The target is phosphoglycerate/bisphosphoglycerate mutase.

Target sequence: MELPPSSRRRIYLMRHGAVSYFDDAGRRTALPELVPLNETGRMQATAAGRAFAAEQVRFDRVIVSGLPRTVETAQRVLAELPEMDGIAPEVWPELQEIRGGDLAAIASENLRDAFVGAFEGEVPEDKRFLNGETIGAFLDRVLPALARLRDDPDWDTVLMVLHGGTNRAILSQAITCGRRVFFGSLLQTAGCINVLDMGDGPLDWVVRMTNYSPPTPVHSGSRHTTMEVLLHQYLRGRQPPG

Starting minibinder sequence: MRRFDFGRFSLEELIDLLVRFQDQFDDMESRVLMQLVDNGQAEERRGGSTERYRQLLALFAEFVFTRLMR

Here is the predicted structure of the unmutated complex.
Amino acid sequence: MELPPSSRRRIYLMRHGAVSYFDDAGRRTALPELVPLNETGRMQATAAGRAFAAEQVRFDRVIVSGLPRTVETAQRVLAELPEMDGIAPEVWPELQEIRGGDLAAIASENLRDAFVGAFEGEVPEDKRFLNGETIGAFLDRVLPALARLRDDPDWDTVLMVLHGGTNRAILSQAITCGRRVFFGSLLQTAGCINVLDMGDGPLDWVVRMTNYSPPTPVHSGSRHTTMEVLLHQYLRGRQPPG
Amino acid sequence: MRRFDFGRFSLEELIDLLVRFQDQFDDMESRVLMQLVDNGQAEERRGGSTERYRQLLALFAEFVFTRLMR
Repeated sequence: MELPPSSRRRIYLMRHGAVSYFDDAGRRTALPELVPLNETGRMQATAAGRAFAAEQVRFDRVIVSGLPRTVETAQRVLAELPEMDGIAPEVWPELQEIRGGDLAAIASENLRDAFVGAFEGEVPEDKRFLNGETIGAFLDRVLPALARLRDDPDWDTVLMVLHGGTNRAILSQAITCGRRVFFGSLLQTAGCINVLDMGDGPLDWVVRMTNYSPPTPVHSGSRHTTMEVLLHQYLRGRQPPG
Repeated sequence: MRRFDFGRFSLEELIDLLVRFQDQFDDMESRVLMQLVDNGQAEERRGGSTERYRQLLALFAEFVFTRLMR
């Protein structure tokens, strides 16, 4: 007996590549919404594109938030896939990152909660990020966009290049098979790839892979984390012995 | 990082550290960093006390390096 064709459609969900908000002297480089990918971010986007090419992945649609870093990441991924010539990213502004407010207005005793609270486990909907947008308001704009994507029948495979917080909202729905929740602890490294299958019903999700950073998915040579190594190297070079 | 006490770092040292590692932070963490650095530097230019922002940057450094050691 032959298996029926699957009705699930594929989402390749990326976070944009690394950017630098500050130069080496600690000065701002550009308005935050305008910053381009840095050299590392460009290499991350190329590596993702090559990973897709190696697996012969093709996209029917490409969706970005519209911020230049998401657009540039998508363009560099597509540049590694020559058969995708002519596909243009669609801009979905409702998928832009959660918005912060003014940190200076927050009393000092509340500041840890104002920024750490959005990253701890399951985050309540009334929690504000940096005295700005609540998790609930964020979900109110992101989740209908996912429903709109599901309701459109004219695609099979989509690339989405978005942000850490937006990816957390989408992954939280996928992991819970359609629940309205936000897990703040889901790591989204710059240039990472997540792989999801979305069915026609709102509860039909399969999570295939999260936070894959090509080309090094296995850390066989070290027990130290990347941050432990980098911080140690920084501190050693900056502070003379003694 | 439990091996270091970021509370001992000056404002300048904390900014240098965090800016050096800025591409390791996610989007939400980068937003926090931008506000703390901008406000700390603005207060320094005014000649005011920067101790509030130094303490917040030390707390932020403890948070991000503790959570992002991978």

All structures and binding outcomes described here are computed predictions, not measurements.

## Round 1: M34I

The binder's M34, in helix 2, rests against target residues Y21, F22, R28 and P32. With M34I, the predicted result is enhanced binding, and this variant becomes the current lead. Isoleucine keeps the same neighbors, so the benefit may come from filling the space with a less flexible side chain.

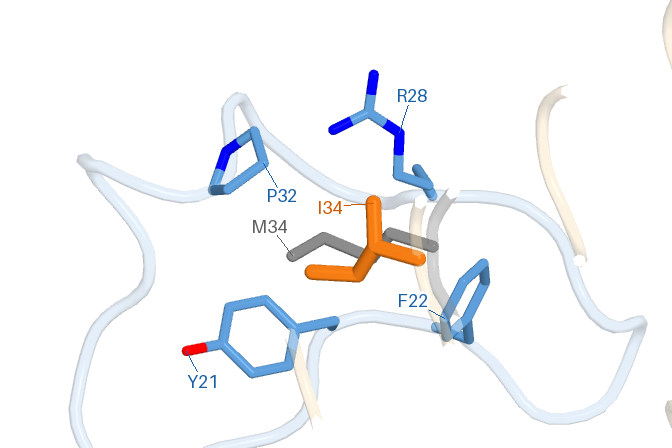
M34I beside Y21, F22, R28 and P32, with the old side chain in gray, the new one in orange and target residues in blue. The close-ups each come from a single predicted structure, whose polar contacts are dashed; the text follows the consensus of the predictions, so the two can differ.

## Round 2: M28W

M28, in binder helix 2, nestles among the target's I98, F119, F129 and G165. Grafting M28W onto the current lead greatly loosens its predicted grip. Tryptophan additionally reaches target A118, R168 and F182, but its rigid rings probably suit this pocket less well than a pliable methionine. More contacts need not mean a better fit.

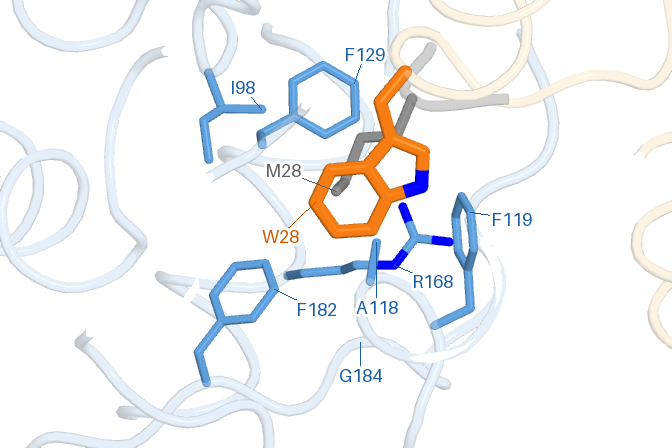
M28W with target residues including I98, F119, F129, R168 and F182.

## Round 3: I34L

The binder's I34 touches target Y21, F22, R28 and P32. I34L is predicted to make the binder less potent, so isoleucine stays. Leucine loses P32, which both methionine and isoleucine reach. Since leucine and isoleucine are isomers, shape is the likely difference.

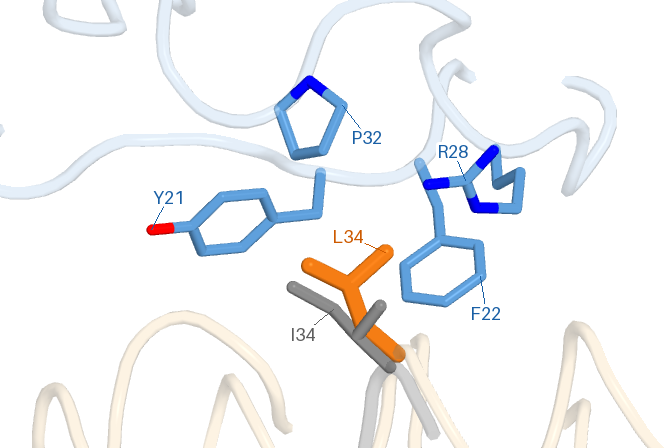
I34L with target Y21, F22, R28 and P32.

## Round 4: L17F

L17, in binder helix 1, leans on the target's Y234. One would expect the L17F variant to bind more weakly than the current lead. The ring touches target L231 as well as Y234, but elsewhere the hydrogen bond from binder D23 to target N38 disappears. The larger residue may nudge the helix out of position.

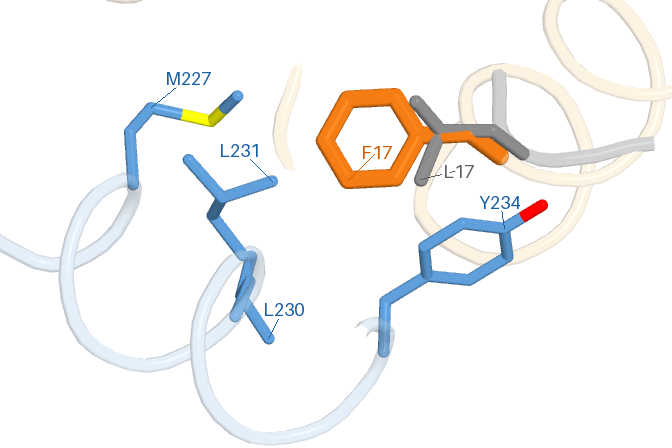
L17F with target M227, L230, L231 and Y234.

## Round 5: D27I

D27, in binder helix 2, forms a salt bridge with target R15 and hydrogen bonds with H16 and the G164 backbone, close to E97 and H163. What D27I does to predicted binding is reduce it sharply. The variant cannot be placed reliably on the target, probably because a hydrocarbon side chain can replace none of the carboxylate's polar interactions.

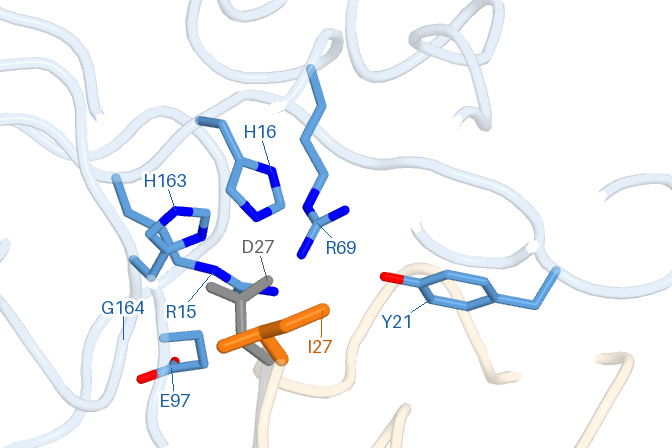
D27I with target residues including R15, H16, E97, H163 and G164.

## Round 6: D23E and N39Y

In binder helix 1, D23 hydrogen-bonds to target N38, while N39 in helix 2 only grazes target D102 and A104. The binder receives D23E and N39Y together, and the prediction is enhanced binding. Both mutations join the current lead.

The longer E23 hydrogen-bonds to target T40 as well as N38. Y39 hydrogen-bonds to target D102 and lies against A104. Extra reach could help at either site, and the credit cannot be divided.

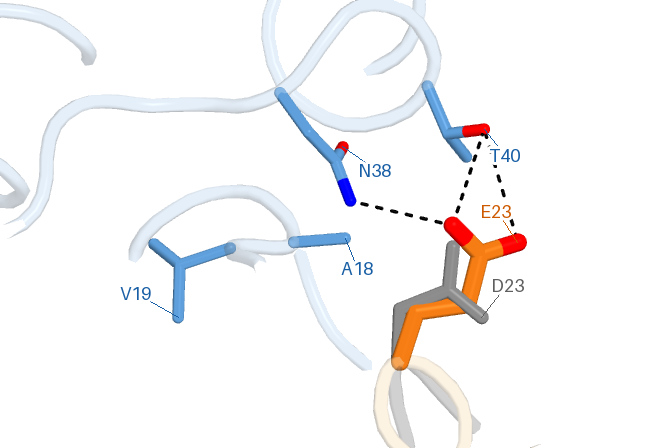
D23E with target A18, V19, N38 and T40.

## Round 7: E23H

The binder's E23 links target N38 and T40. Introducing E23H loosens the modelled grip considerably. Histidine makes neither hydrogen bond and merely brushes target A18, V19 and N38. Both acidic residues bond to N38, suggesting that a carboxylate suits this spot better than a ring.

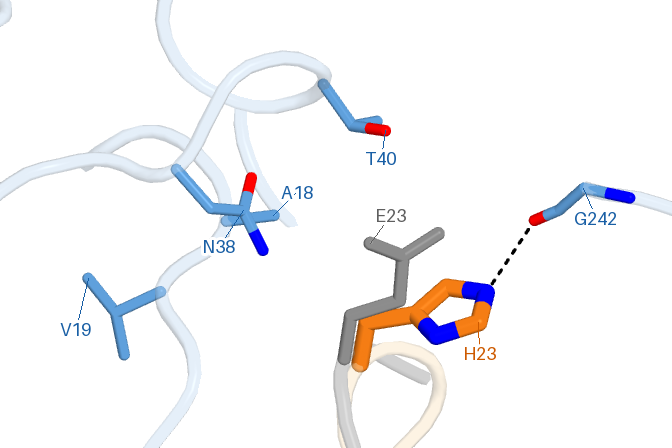
E23H with target residues including A18, V19, N38 and T40.

## Round 8: Q35M

Q35, in binder helix 2, hydrogen-bonds to the target backbone at G101 and L103. Q35M may render the binder less potent than the current lead, according to the prediction. Methionine touches target L103 and L130, but this nonpolar contact apparently does not repay the loss of the amide's hydrogen bonds.

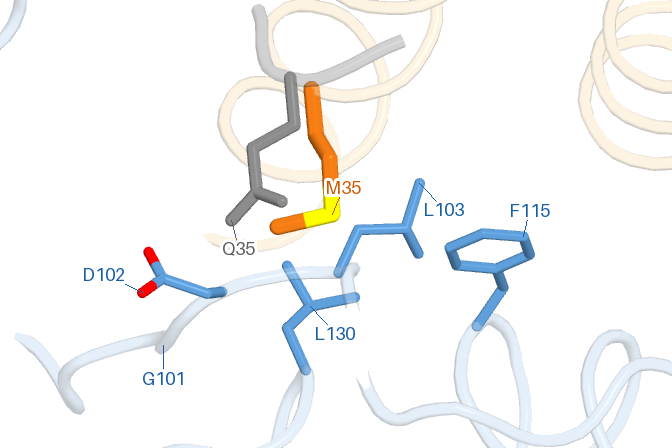
Q35M with target G101, D102, L103, F115 and L130.

## Round 9: V32A

V32, in binder helix 2, meets the target's hydrophobic F115, F129 and L130. One would expect the V32A variant to bind about as tightly as the current lead, which keeps its valine. Alanine loses F129 but retains the other two, so a small side chain seems sufficient.

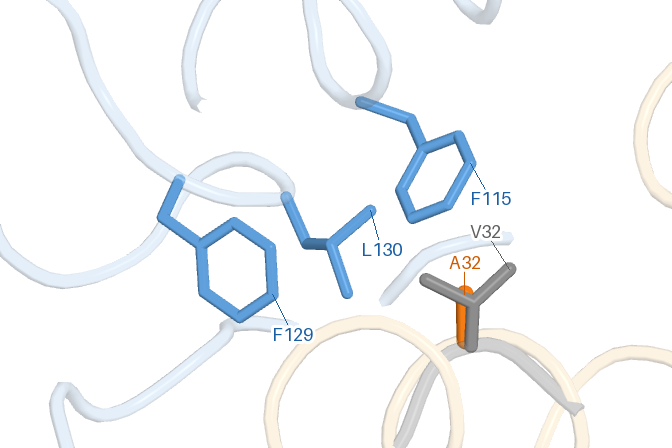
V32A with target F115, F129 and L130.

## Round 10: L17R and R20W

In binder helix 1, L17 contacts target L231 and Y234, and R20 lies along Y234. Together, L17R and R20W greatly reduce predicted binding.

W20 finds no new partner. R17 hydrogen-bonds to the backbone of target R238 but brings two positive charges together, and the salt bridge from binder E13 to R238 is lost. Repulsion is plausible, though either mutation could be responsible.

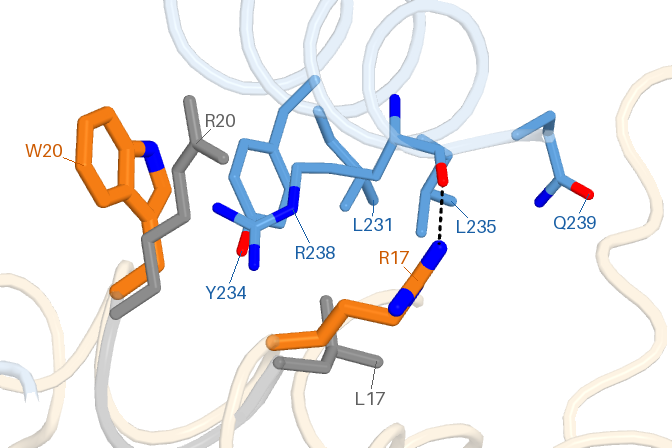
L17R and R20W with target residues including L231, Y234, L235 and R238.

## Round 11: M28I and V37Y

In binder helix 2, M28 touches target E97, I98, F119 and F129, and V37 touches F22. The binder is changed by M28I and V37Y, and severe impairment of binding is predicted.

I28 no longer reaches target E97, while Y37 adds contact with target R28. Along with round 2, this hints that the pocket prefers methionine's long, unbranched shape, but the tyrosine may also contribute.

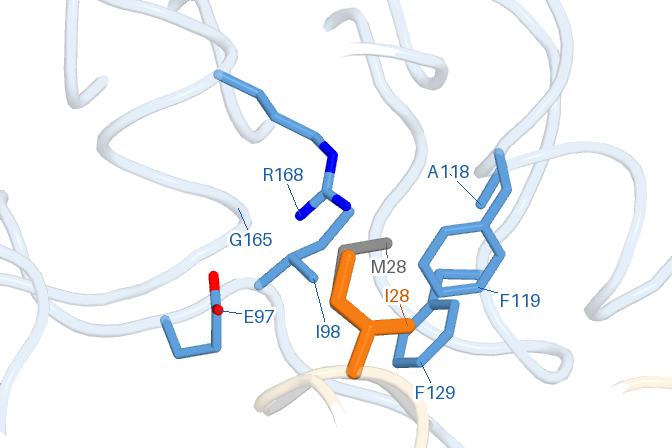
M28I with target residues including E97, I98, F119 and F129.

## Round 12: D26K and V32F

D26, in the loop before binder helix 2, forms a salt bridge with target R168 and sits near E97. Binder V32 contacts target F115, F129 and L130. Grafting D26K and V32F onto the current lead drastically loosens its predicted grip.

No dependable bound arrangement emerges. Lysine could repel R168, and phenylalanine could crowd a space where alanine suffices, but these effects are not separated.

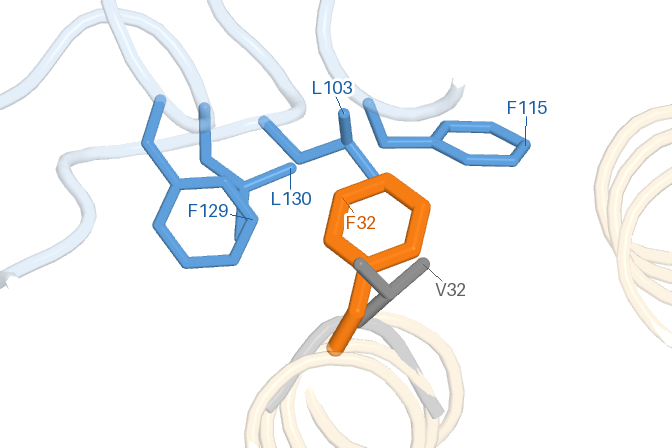
V32F, laid onto the earlier design's pose, with target L103, F115, F129 and L130.

## Round 13: V37Q

The binder's V37 sits against target F22. V37Q is predicted to leave the binder about equally potent, and is not adopted. Glutamine keeps F22 and adds hydrogen bonds to target R28 and the G26 backbone. These gains may be offset nearby, where binder Q35 loses its bond to target L103 and binder Y39 its bond to target D102.

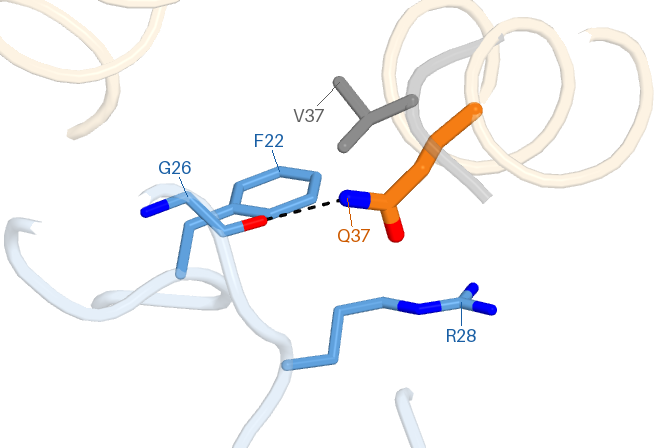
V37Q with target F22, G26 and R28.

## Round 14: F25W and L59K

The binder's loop residue F25 touches target M227 and bonds through its backbone to R15. L59, in binder helix 3, rests on target R112. One would expect the variant with F25W and L59K to bind more weakly than the current lead.

W25 preserves the old contacts, while K59 moves from target R112 to L111. Lysine may be unwelcome near arginine, although a cost from the larger ring cannot be excluded.

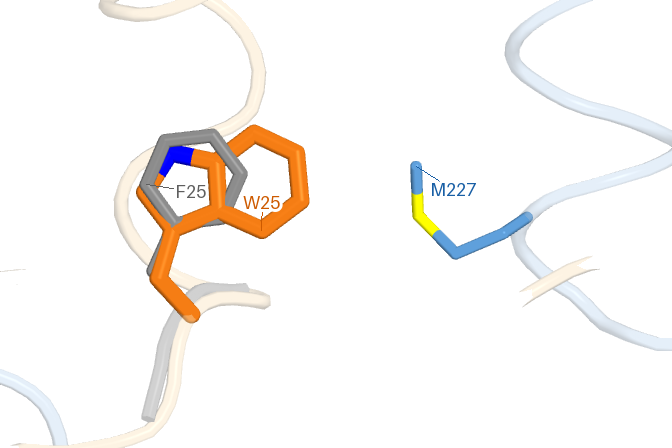
F25W with target M227.

## Round 15: R31Q

R31, in binder helix 2, forms a salt bridge with target E33 and touches F129. What R31Q does to predicted binding is improve it, so the mutation enters the current lead. Glutamine keeps F129 and trades the salt bridge for hydrogen bonds to the target backbone at I98 and G100. A shorter, neutral amide probably matches this loop better.

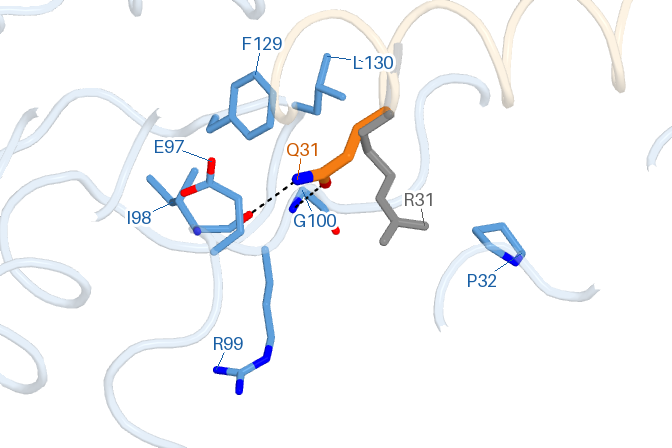
R31Q with target residues including I98, R99, G100 and F129.

## Round 16: F6I

F6, in the binder's N-terminal loop, contacts target L231. With F6I, the predicted consequence is impaired binding, so phenylalanine stays. Isoleucine makes no consistent contact with the target, probably because it lacks the ring's reach.

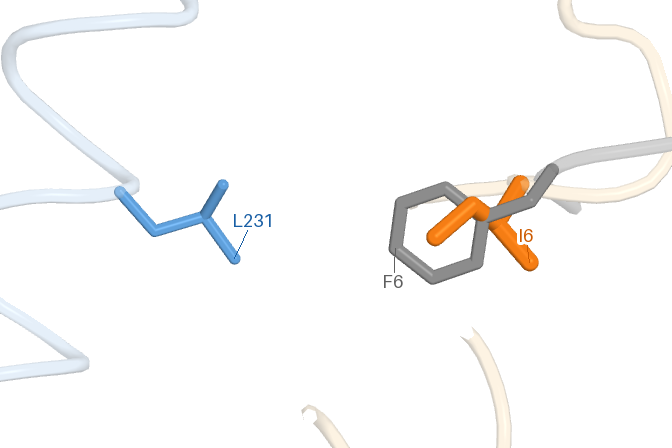
F6I with target L231.

## What the predictions favor

The best design carries M34I, D23E, N39Y and R31Q, and is predicted to bind far better than the starting binder, with a confidently modelled interface.

Final sequence: MRRFDFGRFSLEELIDLLVRFQEQFDDMESQVLIQLVDYGQAEERRGGSTERYRQLLALFAEFVFTRLMR

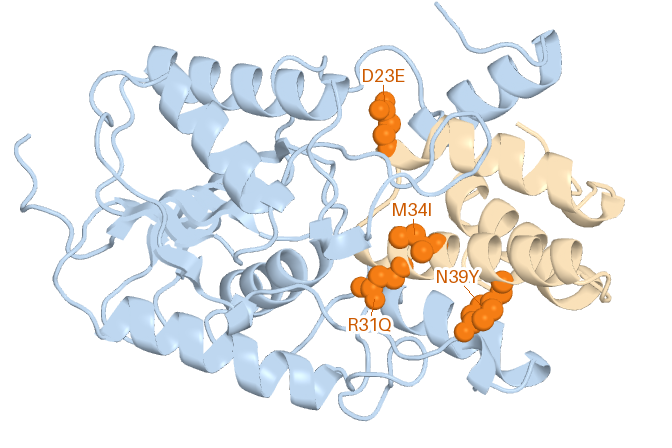
The final complex, with the target in pale blue, the binder in pale orange and side chains that differ from the start as orange spheres.

The predictions favor a polar anchor surrounded by closely fitted hydrophobic residues. Binder D27 supplies the anchor, with salt bridges to target R15 and R69 and a hydrogen bond to H16. A carboxylate at binder position 23 suits target N38 and T40, and amides at 31 and 35 suit the target backbone between I98 and L103. Binder D26 pairs with target R168 and binder Y39 with target D102, though neither position was varied alone.

Among the binder's nonpolar positions, the predictions prefer methionine at 28 against target I98, F119 and F129, and isoleucine at 34 against Y21, F22 and P32. Leucine at 17 and phenylalanine at 6 suit the target helix bearing L231 and Y234. Binder position 32 accepts valine or alanine, and 37 accepts valine or glutamine.

The changes to avoid are removing the anchor's carboxylate, giving up hydrogen bonds for nonpolar contact, and placing rings at binder positions 17, 23 or 28. Positive charges beside target arginines are also suspect, although that evidence comes only from paired mutations.